# Sequence changes in a nanobody against an Inhibitor I9 domain-containing protein

## Sequences

The target is an Inhibitor I9 domain-containing protein from the mushroom *Panaeolus cyanescens*, and the sequence shown may be a single domain of it. The binder is a nanobody of 119 residues. Residues are numbered sequentially along each chain shown, not by an antibody scheme.

Target sequence: MDTSSTNNTSPVLTINKAENPTGEHIIAVKKDANLEDVIKLAKDPKSVTRLDIIHAFCGTFDKETLDKFLSHPDVRRVSEDGFMDD

Starting binder sequence: QVQLVESGGGLVQAGGSLRLSCAASGISVSTSVMGWYRQAPGKERELVAGILGGSDLIYYADSVKGRFTISRDNAKNTVYLQMNSLKPEDTAVYYCAAIRRRPRPGDYWGQGTQVTVSS

Predicted complex (target, then binder):
């Protein structure tokens, strides 16, 4: 069997860059998905800040964890958090 | 001291429009998550719309999508909810809400403004 799991239908997200990044990222979750299920993928889930008003959370994540978010079917957007950005 | 002050509510005929304002102090609209909730008599409070300052991350409830628009004015430190094509079902007390992320995280609420839509 080909290990072409990347042939599946899920789009590959990229990180939306900030002009003046803070070092944190914002992970927006699809409306119909459970926010907590995505938060659990973080190495320290208790350290994230929930942004329930926009169905998202933020925190500091290493590349391995960011890659998990980018490929997760319930994640709709990954953005760098920025100082004084628009 | 964080303060959120709503204004712009009132009585309006069905099909009409209103613009709600939320003037913030002690918190920066440009770096906070801002949003609107509403609560109709006999119902649970529901999220209507949200925006993260400094990005295009916006949320709308299905019941208001296409009719309501959330926006912000960073210079006035104010968030708006433009409500068009109003229906009697939109009758509720509307609350401004904020999630501050820095320097300390916190959740904040305004006291609410009444919107009444008559047929």
């Amino acid at each position: 069997m080909d290990t072409s799991s990347t042939n599946n239908t899920s789009p590959v997200l990229t990180i939306n860059k900030a002009e003046n990044p803070t070092g944190e990222h914002i992970i927006a979750v699809k409306k119909d998905a459970n926010l907590e299920d995505v938060i659990k993928l973080a190495k320290d889930p208790k350290s994230v800040t929930r942004l329930d008003i926009i169905h998202a959370f933020c925190g500091t994540f290493d590349k391995e964890t960011l890659d998990k978010f980018l490929s997760h079917p319930d994640v709709r957007r990954v953005s760098e958090d920025g100082f004084m950005d628009d | 001291q964080v303060q959120l002050v709503e204004s712009g509510g009132g009585l309006v005929q069905a099909g009409g429009s209103l613009r709600l304002s939320c003037a913030a102090s002690g918190i920066s609209v440009s770096t906070s998550v801002m949003g609107w909730y509403r609560q109709a008599p006999g119902k649970e409070r529901e999220l209507v719309a949200g925006i993260l300052g400094g990005s295009d991350l916006i949320y709308y409830a299905d019941s208001v999508k296409g009719r309501f628009t959330i926006s912000r004015d960073n210079a006035k430190n104010t968030v708006y909810l433009q409500m068009n094509s109003l229906k009697p079902e939109d009758t509720a007390v509307y609350y401004c809400a904020a999630i501050r992320r820095r320097p300390r995280p916190g959740d904040y609420w305004g006291q609410g403004t009444q919107v009444t839509v008559s047929s």

## The site and the starting interface

In the starting model, the centre of the interface is hydrophobic. Binder residues V33 (CDR1), L52 and L57 (CDR2) and I99 (CDR3), with framework residues Y37 and L47, cover target residues I26, L51, I53 and I54. Charged pairs surround this core: binder D56 with target R77, binder R101 and R102 with target D81, and binder D62 with target K31. Binder Y59 packs against target K31 and I54.

Every structure and every effect described here is computed, and none has been confirmed by experiment. Each round alters the parent sequence, meaning the best design so far, and a variant replaces it only if it is predicted to bind better.

## Round 1: V33→M, G50→M

V33 lies in CDR1 and G50 at the start of CDR2. For the binder in complex with the target, the V33→M, G50→M variant is predicted to be a strongly affinity-reducing change, and the parent sequence stays. V33 packs against target L51, I53 and I54, while G50 only grazes I53 and I54. With both methionines the model finds no reliable placement. Both changes add bulk where the chains already meet closely, which may be the problem, but the pair cannot be separated.

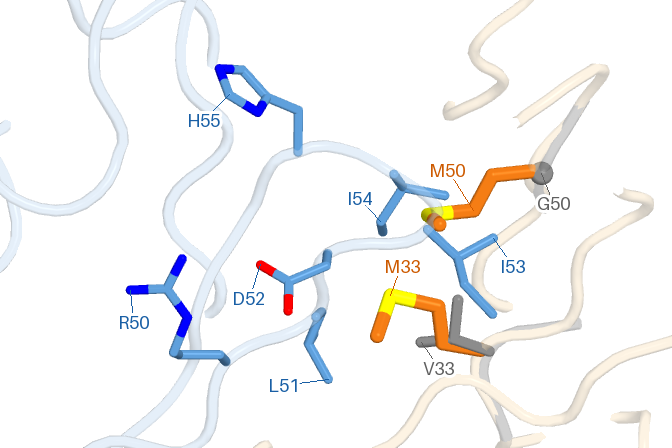
V33→M and G50→M laid onto the parent pose, near target L51, I53 and I54 (old side chains gray, new ones orange, target residues blue). Dashes in these pictures mark polar contacts in a single prediction; the text goes by what most predictions agree on, which may be fewer bonds.

## Round 2: G54→Y, I99→E

G54 is in CDR2 and I99 in CDR3. Under the G54→Y, I99→E variant, interaction with the target is predicted to be essentially unaffected, and the parent sequence stays. Y54 gains a hydrogen bond to target D81 and packs on D81, G82 and M84, where glycine only brushes D86. E99 still packs on L51 and I53 and its side chain bonds to the backbone of D52 and I53, but it also brings a negative charge close to D52. Gains and costs plausibly cancel.

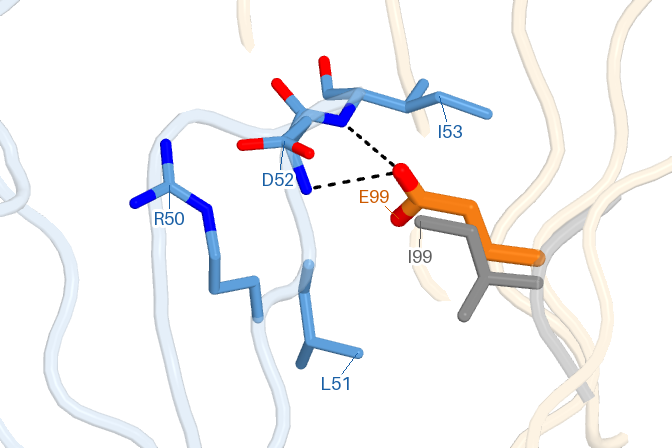
I99→E beside target R50, L51, D52 and I53.

## Round 3: G35→V, L57→I

G35 is in CDR1 and L57 in CDR2. One would expect the G35→V, L57→I variant, compared with the parent sequence, to bind the target far more weakly, so it is not carried forward. G35 barely meets target I53, whereas L57 packs on I26, I54 and R77. The model no longer places the variant with confidence. Isoleucine matches leucine in size and hydrophobicity, so the bulk added at G35 is the likelier cause, though this remains an inference.

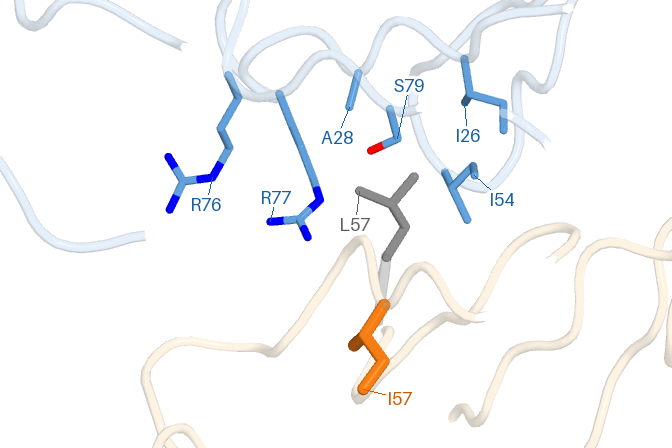
L57→I near target I26, I54 and R77.

## Round 4: G50→T, I99→E

This round joins a new change at G50 to the I99→E change of Round 2. The G50→T, I99→E variant is predicted to be a strongly affinity-reducing change for the complex, and the parent sequence stays. The light contact of G50 with I53 and I54 and the packing of I99 on L51 and I53 both give way to an unreliable pose. Since I99→E is tolerated alongside G54→Y, suspicion falls on the side chain added at position 50.

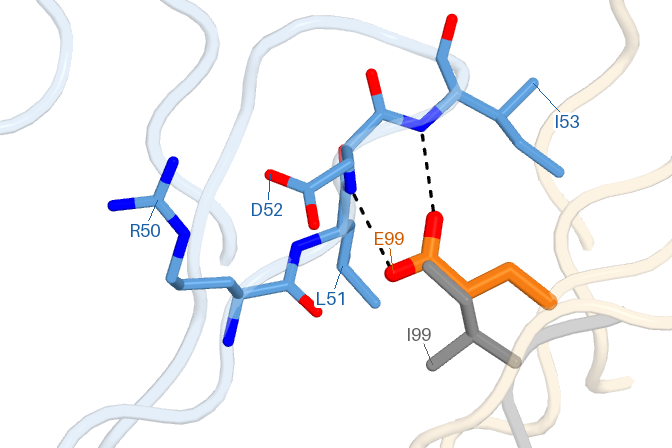
I99→E beside target R50, L51, D52 and I53.

## Round 5: G50→Y, D56→N

Both positions are in CDR2. Under the G50→Y, D56→N variant, interaction with the target is predicted to be strongly disfavoured, and the parent sequence stays. D56 forms a salt bridge with target R77, and asparagine has no charge with which to keep it. G50 has only slight contact with I53 and I54, and tyrosine is far larger. No dependable pose emerges, and either change could contribute.

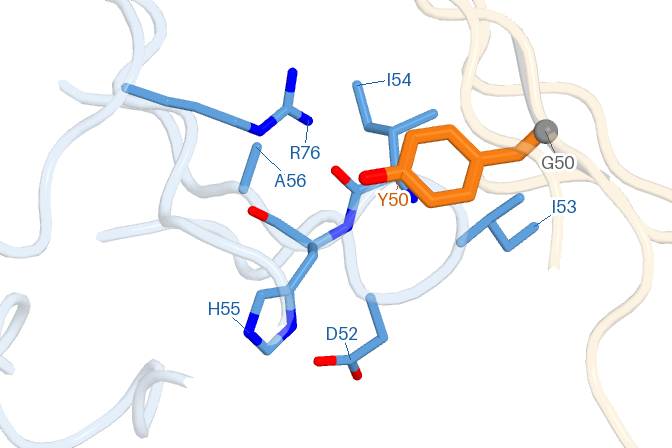
G50→Y laid onto the parent pose, near target I53, I54 and R76.

## Round 6: L52→F, D56→R, R101→E

Two changes fall in CDR2 and one, R101→E, in CDR3. One would expect this triple variant, compared with the parent sequence, to bind the target far more weakly, and it is set aside. L52 packs on I26 and I54, D56 pairs with R77, and R101 packs on L51 and pairs with D81. The two charge reversals would set like charges against each other at R77 and D81, a probable reason for the lost pose. The effect of L52→F cannot be isolated.

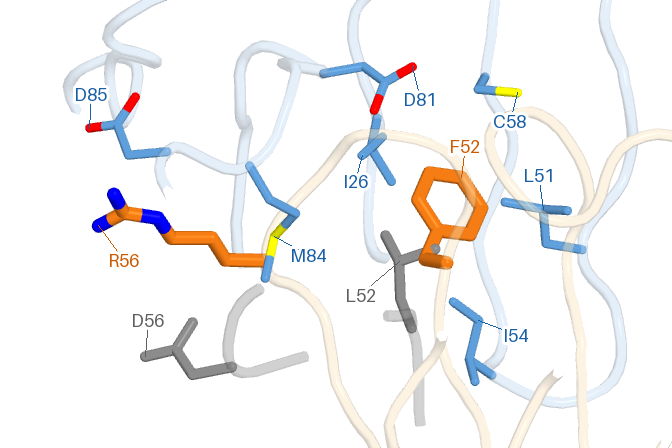
L52→F and D56→R near target I26, I54, D81 and D85.

## Round 7: G50→T, G54→Q

Both glycines belong to CDR2. For the complex, the G50→T, G54→Q variant is predicted to be a strongly affinity-reducing change, and the parent sequence stays. In the parent, G50 grazes I53 and I54 and G54 grazes D86, so little contact is at stake, yet the model cannot settle the variant on the target. G54 accepts a large tyrosine in Round 2, which again makes position 50 the likelier source of trouble.

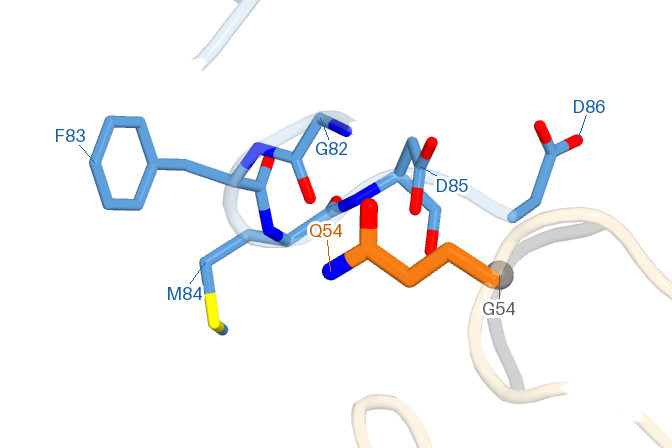
G54→Q laid onto the parent pose, near target G82, M84, D85 and D86.

## Round 8: G50→P, D56→Q

This round returns to the same two CDR2 positions as Round 5. Under the G50→P, D56→Q variant, interaction with the target is predicted to be strongly disfavoured, and the parent sequence stays. Glutamine is polar but uncharged, so the D56 salt bridge with R77 cannot survive as such. Proline replaces the flexible G50 with a rigid residue, a plausible second cost. The resulting pose is not trustworthy, and the two effects stay entangled.

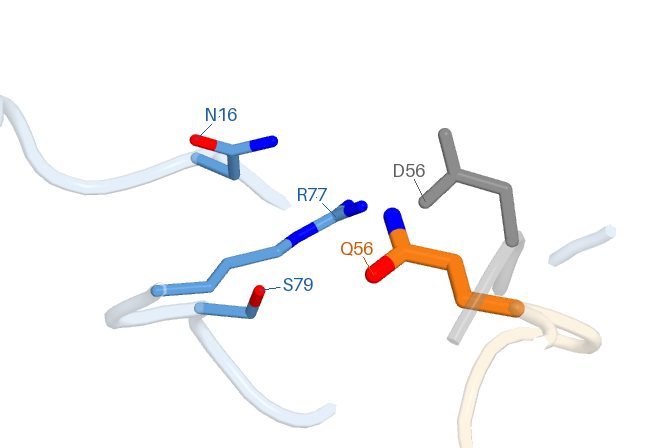
D56→Q laid onto the parent pose, near target N16, R77 and S79.

## Round 9: G50→A, L52→A

Both changes introduce alanine into CDR2. One would expect the G50→A, L52→A variant, compared with the parent sequence, to bind the target far more weakly, and it is not adopted. L52 packs on I26 and I54, and alanine is too small to fill the same space, which probably weakens the hydrophobic core. G50→A adds only a methyl group, but its share cannot be separated. The model gives no firm pose.

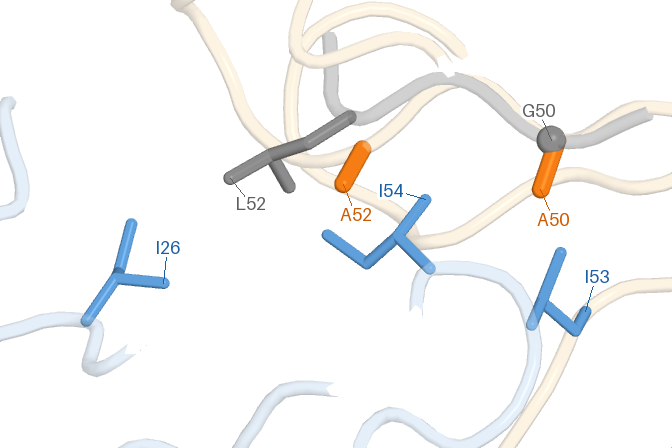
G50→A and L52→A laid onto the parent pose, near target I26, I53 and I54.

## Round 10: V33→E, G35→W, I99→V

Two changes are in CDR1 and the third is in CDR3. This triple variant is predicted to be a strongly affinity-reducing change for the complex, and the parent sequence stays. V33 lies against L51, I53 and I54, where a charged glutamate has no evident partner. G35, which just reaches I53, becomes a bulky tryptophan, while I99→V is a mild trimming. The first two look more disruptive, but with the pose lost none can be singled out.

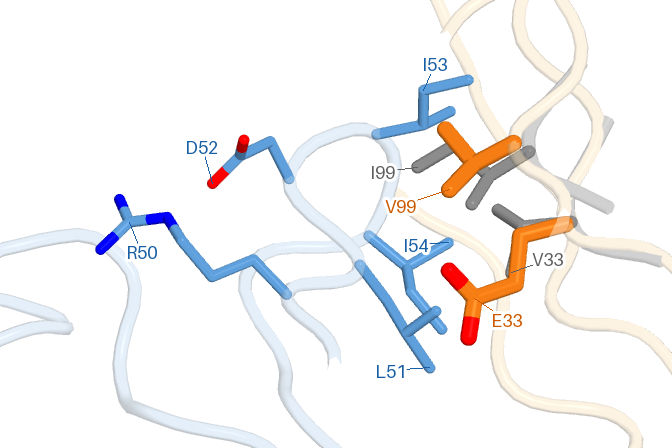
V33→E and I99→V laid onto the parent pose, near target L51, D52, I53 and I54.

## Round 11: G50→Y, A98→P, I99→P

G50→Y returns, now with two neighbouring prolines in CDR3. Under this variant, interaction with the target is predicted to be strongly disfavoured, and the parent sequence stays. A98 touches I53 only lightly, and I99 packs on L51 and I53. Adjacent prolines would stiffen the loop and remove the isoleucine side chain, which may explain part of the collapse into an uncertain pose. G50→Y may explain the rest.

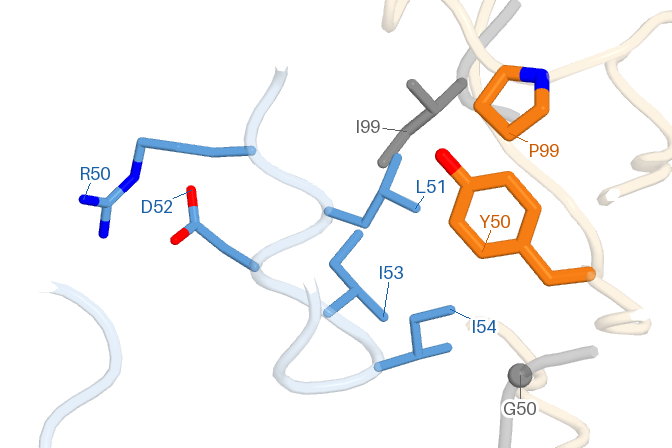
G50→Y and I99→P near target L51, I53 and I54.

## Round 12: I51→M, D56→T

Both positions are in CDR2. One would expect the I51→M, D56→T variant, compared with the parent sequence, to bind the target about as tightly, and the parent sequence stays. M51 remains at the margin, grazing I53 and I54 where isoleucine grazes I54 alone. T56 replaces the salt bridge to R77 with a hydrogen bond to the same residue. Keeping a polar partner for R77 may be enough to offset the lost charge.

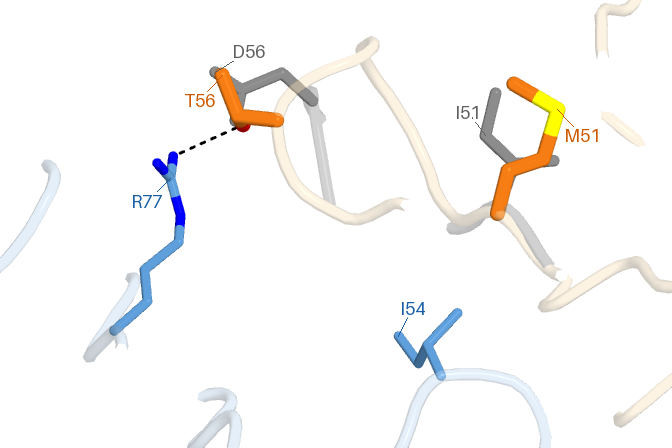
I51→M and D56→T near target I54 and R77.

## Round 13: G54→Y, S55→N

These neighbours sit at the tip of CDR2. For the complex, the G54→Y, S55→N variant is predicted to be an affinity-neutral change, and the parent sequence stays. Y54 packs on G82 and M84 instead of brushing D86. N55 gains a hydrogen bond from its backbone to R77, where S55 has no steady contact. The contacts alone do not show why these additions bring no predicted benefit.

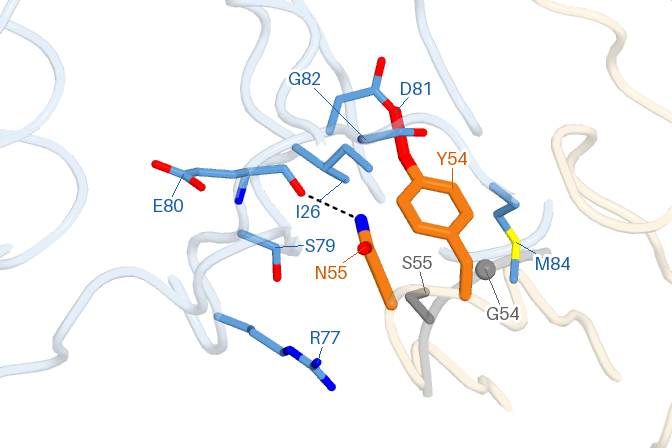
G54→Y and S55→N near target R77, D81, G82 and M84.

## Round 14: G54→S, R101→L, R102→Y

One change is in CDR2 and two are in CDR3. Under this triple variant, interaction with the target is predicted to be disfavoured, and the parent sequence stays. L101 keeps only light contacts with T49, L51, C58 and D81, losing the salt bridge to D81. Y102 packs on T22, D81 and F83 and hydrogen-bonds to D81, but it is uncharged. S54 merely grazes D81, G82 and M84. Removing both positive charges facing D81 is the likeliest cost.

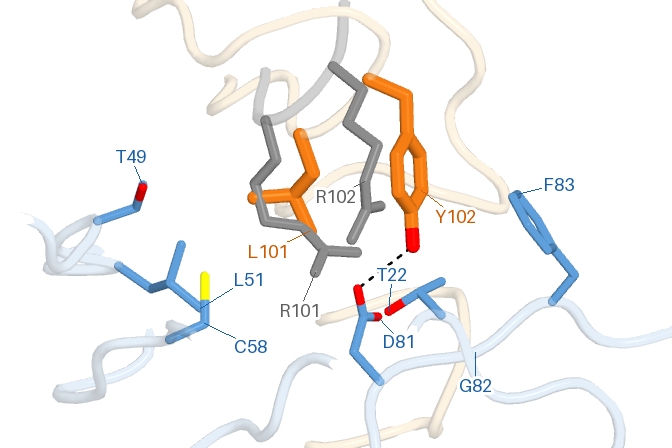
R101→L and R102→Y near target T22, L51, D81 and F83.

## Round 15: V33→L, A97→I

V33 is in CDR1 and A97 in CDR3. One would expect the V33→L, A97→I variant, compared with the parent sequence, to bind the target more weakly, and it is not carried forward. V33 packs on L51, I53 and I54, and A97 just meets I53. Both replacements are hydrophobic but larger, so crowding is a reasonable guess for the unreliable pose. The pair does not show which matters more.

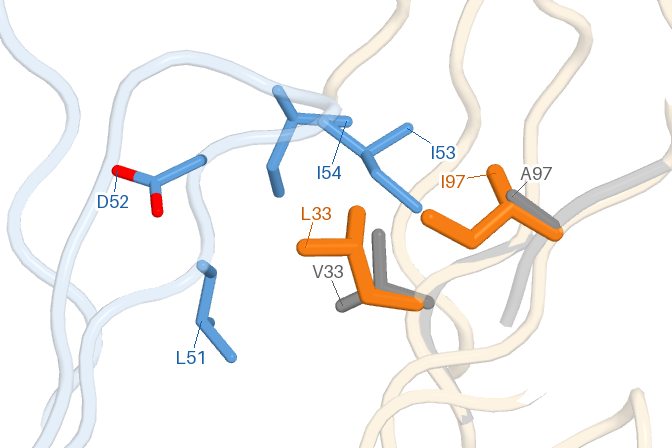
V33→L and A97→I laid onto the parent pose, near target L51, I53 and I54.

## Round 16: S55→K, D107→L

S55 is in CDR2 and D107 near the end of CDR3. For the complex, the S55→K, D107→L variant is predicted to be an affinity-enhancing change, and it becomes the parent sequence. Neither position has a steady target contact before or after. The one new contact is elsewhere, where binder P105 packs on target T49. The contacts therefore explain little. Adding a positive charge and removing a negative one may suit the acidic target residues near CDR2, but this is tentative.

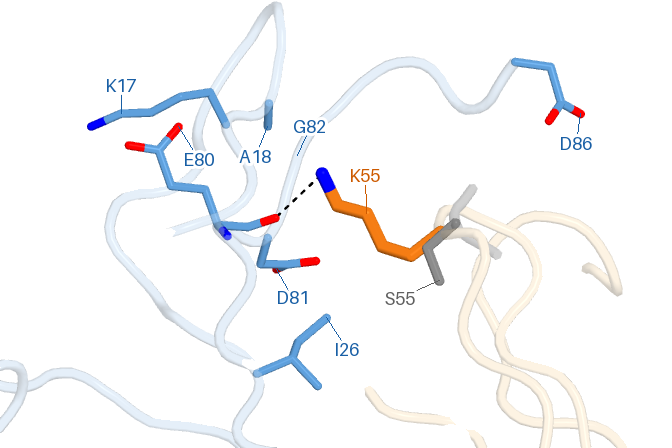
S55→K near target I26, E80, D81 and D86.

## Round 17: G53→S, G54→S, Y59→T

All three changes are in CDR2, and K55 and L107 are retained. Under this variant, interaction with the target is predicted to be favoured, and it becomes the parent sequence. S54 now hydrogen-bonds to D86 through both its backbone and its side chain, while S53 only brushes D86. T59 keeps the packing on I54 but gives up Y59's contacts with K31 and H55. D62 also loses its packing on K31, and K65 comes close to that like-charged lysine. The polar link to D86 probably outweighs these losses, though the three changes are not tested apart.

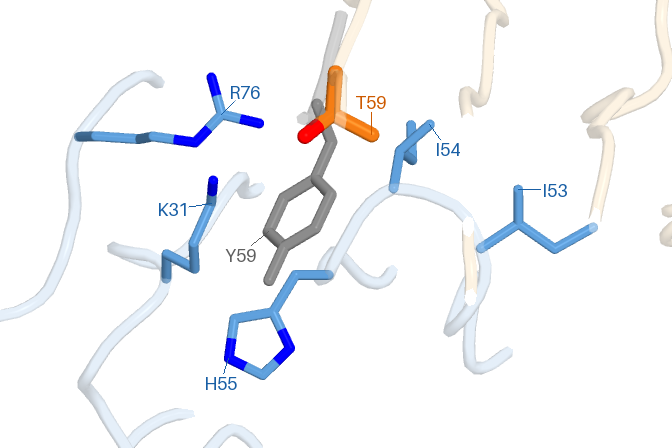
Y59→T near target K31, I53, I54 and H55.

## Round 18: G50→M, I51→R

These adjacent CDR2 positions are now changed in the newer parent sequence. One would expect the G50→M, I51→R variant, compared with that parent, to bind the target far more weakly, and it is rejected. G50 and I51 make only marginal contact, G50 with I53 and I54 and I51 with I54. Two long side chains, one of them charged, replace them beside a hydrophobic patch, and the model loses its confident pose. Crowding is the simplest inference.

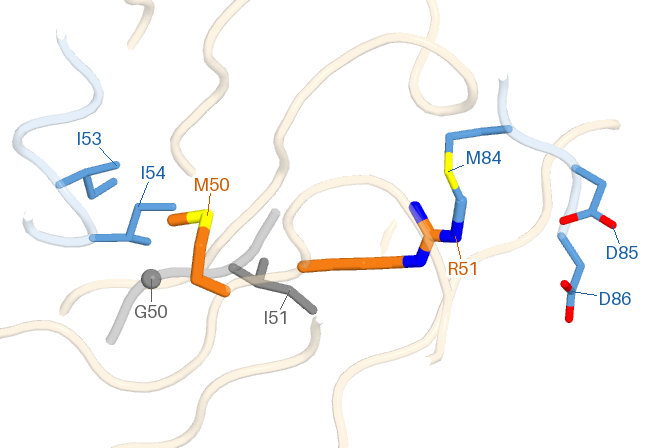
G50→M and I51→R near target I53, I54, D85 and D86.

## Round 19: S54→G, K55→A, R100→L

Two changes are in CDR2 and R100→L is in CDR3. This variant is predicted to be a strongly affinity-reducing change for the complex, and the parent sequence stays. G54 loses both hydrogen bonds to D86 and only skims E80, G82 and M84. A55 packs on I26 and bonds through its backbone to R77, replacing K55's faint contact with D85 and D86. L57 gains packing on A28 and R77, but D56 loses its salt bridge with R77. R100 has no steady contact in either form. The lost polar and charged links plausibly dominate.

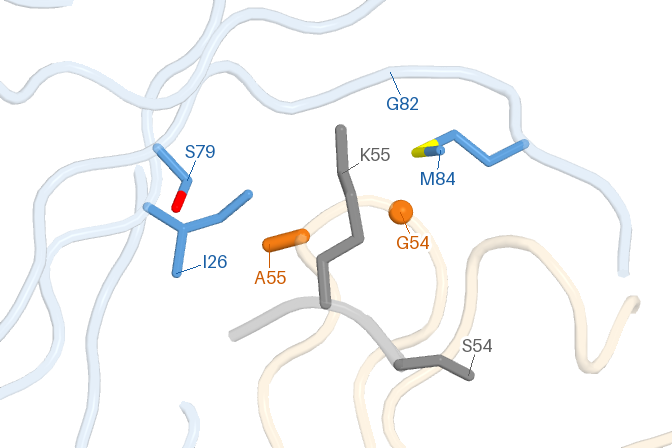
S54→G and K55→A, with the old binder laid onto the new pose, near target I26, S79, G82 and M84.

## The best design

The overall best is the Round 17 variant, which combines S55→K, D107→L, G53→S, G54→S and Y59→T. It is predicted to bind far better than the starting design, and its modelled interface carries moderate confidence.

Final binder sequence: QVQLVESGGGLVQAGGSLRLSCAASGISVSTSVMGWYRQAPGKERELVAGILSSKDLITYADSVKGRFTISRDNAKNTVYLQMNSLKPEDTAVYYCAAIRRRPRPGLYWGQGTQVTVSS

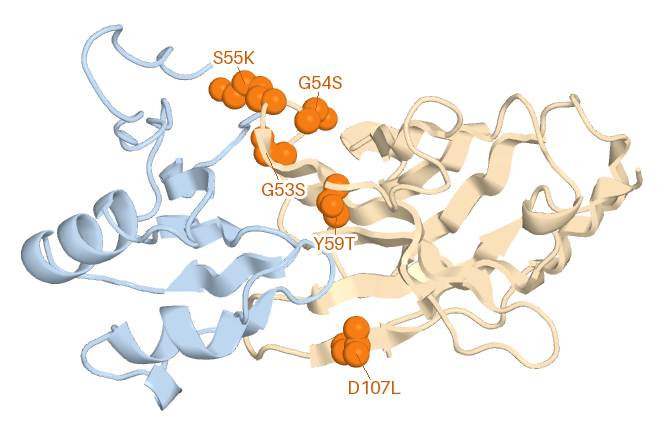
The whole final complex, with the target pale blue, the binder pale orange and the side chains that differ from the start shown as orange spheres.

## What this target wants from a binder

The predictions favor a compact hydrophobic centre against target I26, L51, I53 and I54. V33, L52, L57 and I99 supply it, with help from Y37 and L47. Every variant that alters V33 or L52 is predicted to lose affinity, though always alongside other changes. I99 is less strict, since glutamate is tolerated in one pairing. At position 59, threonine appears sufficient to cover I54.

Position 50 gives the most consistent warning. Alanine, threonine, proline, methionine and tyrosine all appear only in strongly weakened variants, so glycine is the safest choice, even though no variant tests the position alone. G35 deserves similar caution, because valine and tryptophan both appear in failed combinations.

Around the core, the target asks for matched charge and polarity. An acidic residue at 56 suits R77, and threonine can apparently stand in for it. Arginines at 101 and 102 suit D81, and in the final model they also pair with E24. Leucine or glutamate at 101 occurs only in weakened variants.

At the tip of CDR2, serine at 54 can reach D86 and lysine at 55 may suit the acidic surroundings. Both belong to improved combinations, but S54 also appears in a weakened one, so context matters. Added contact is no guarantee either, as tyrosine at 54 gains packing without predicted benefit. The predictions favor keeping the core and its glycines intact and adjusting polar residues at the rim.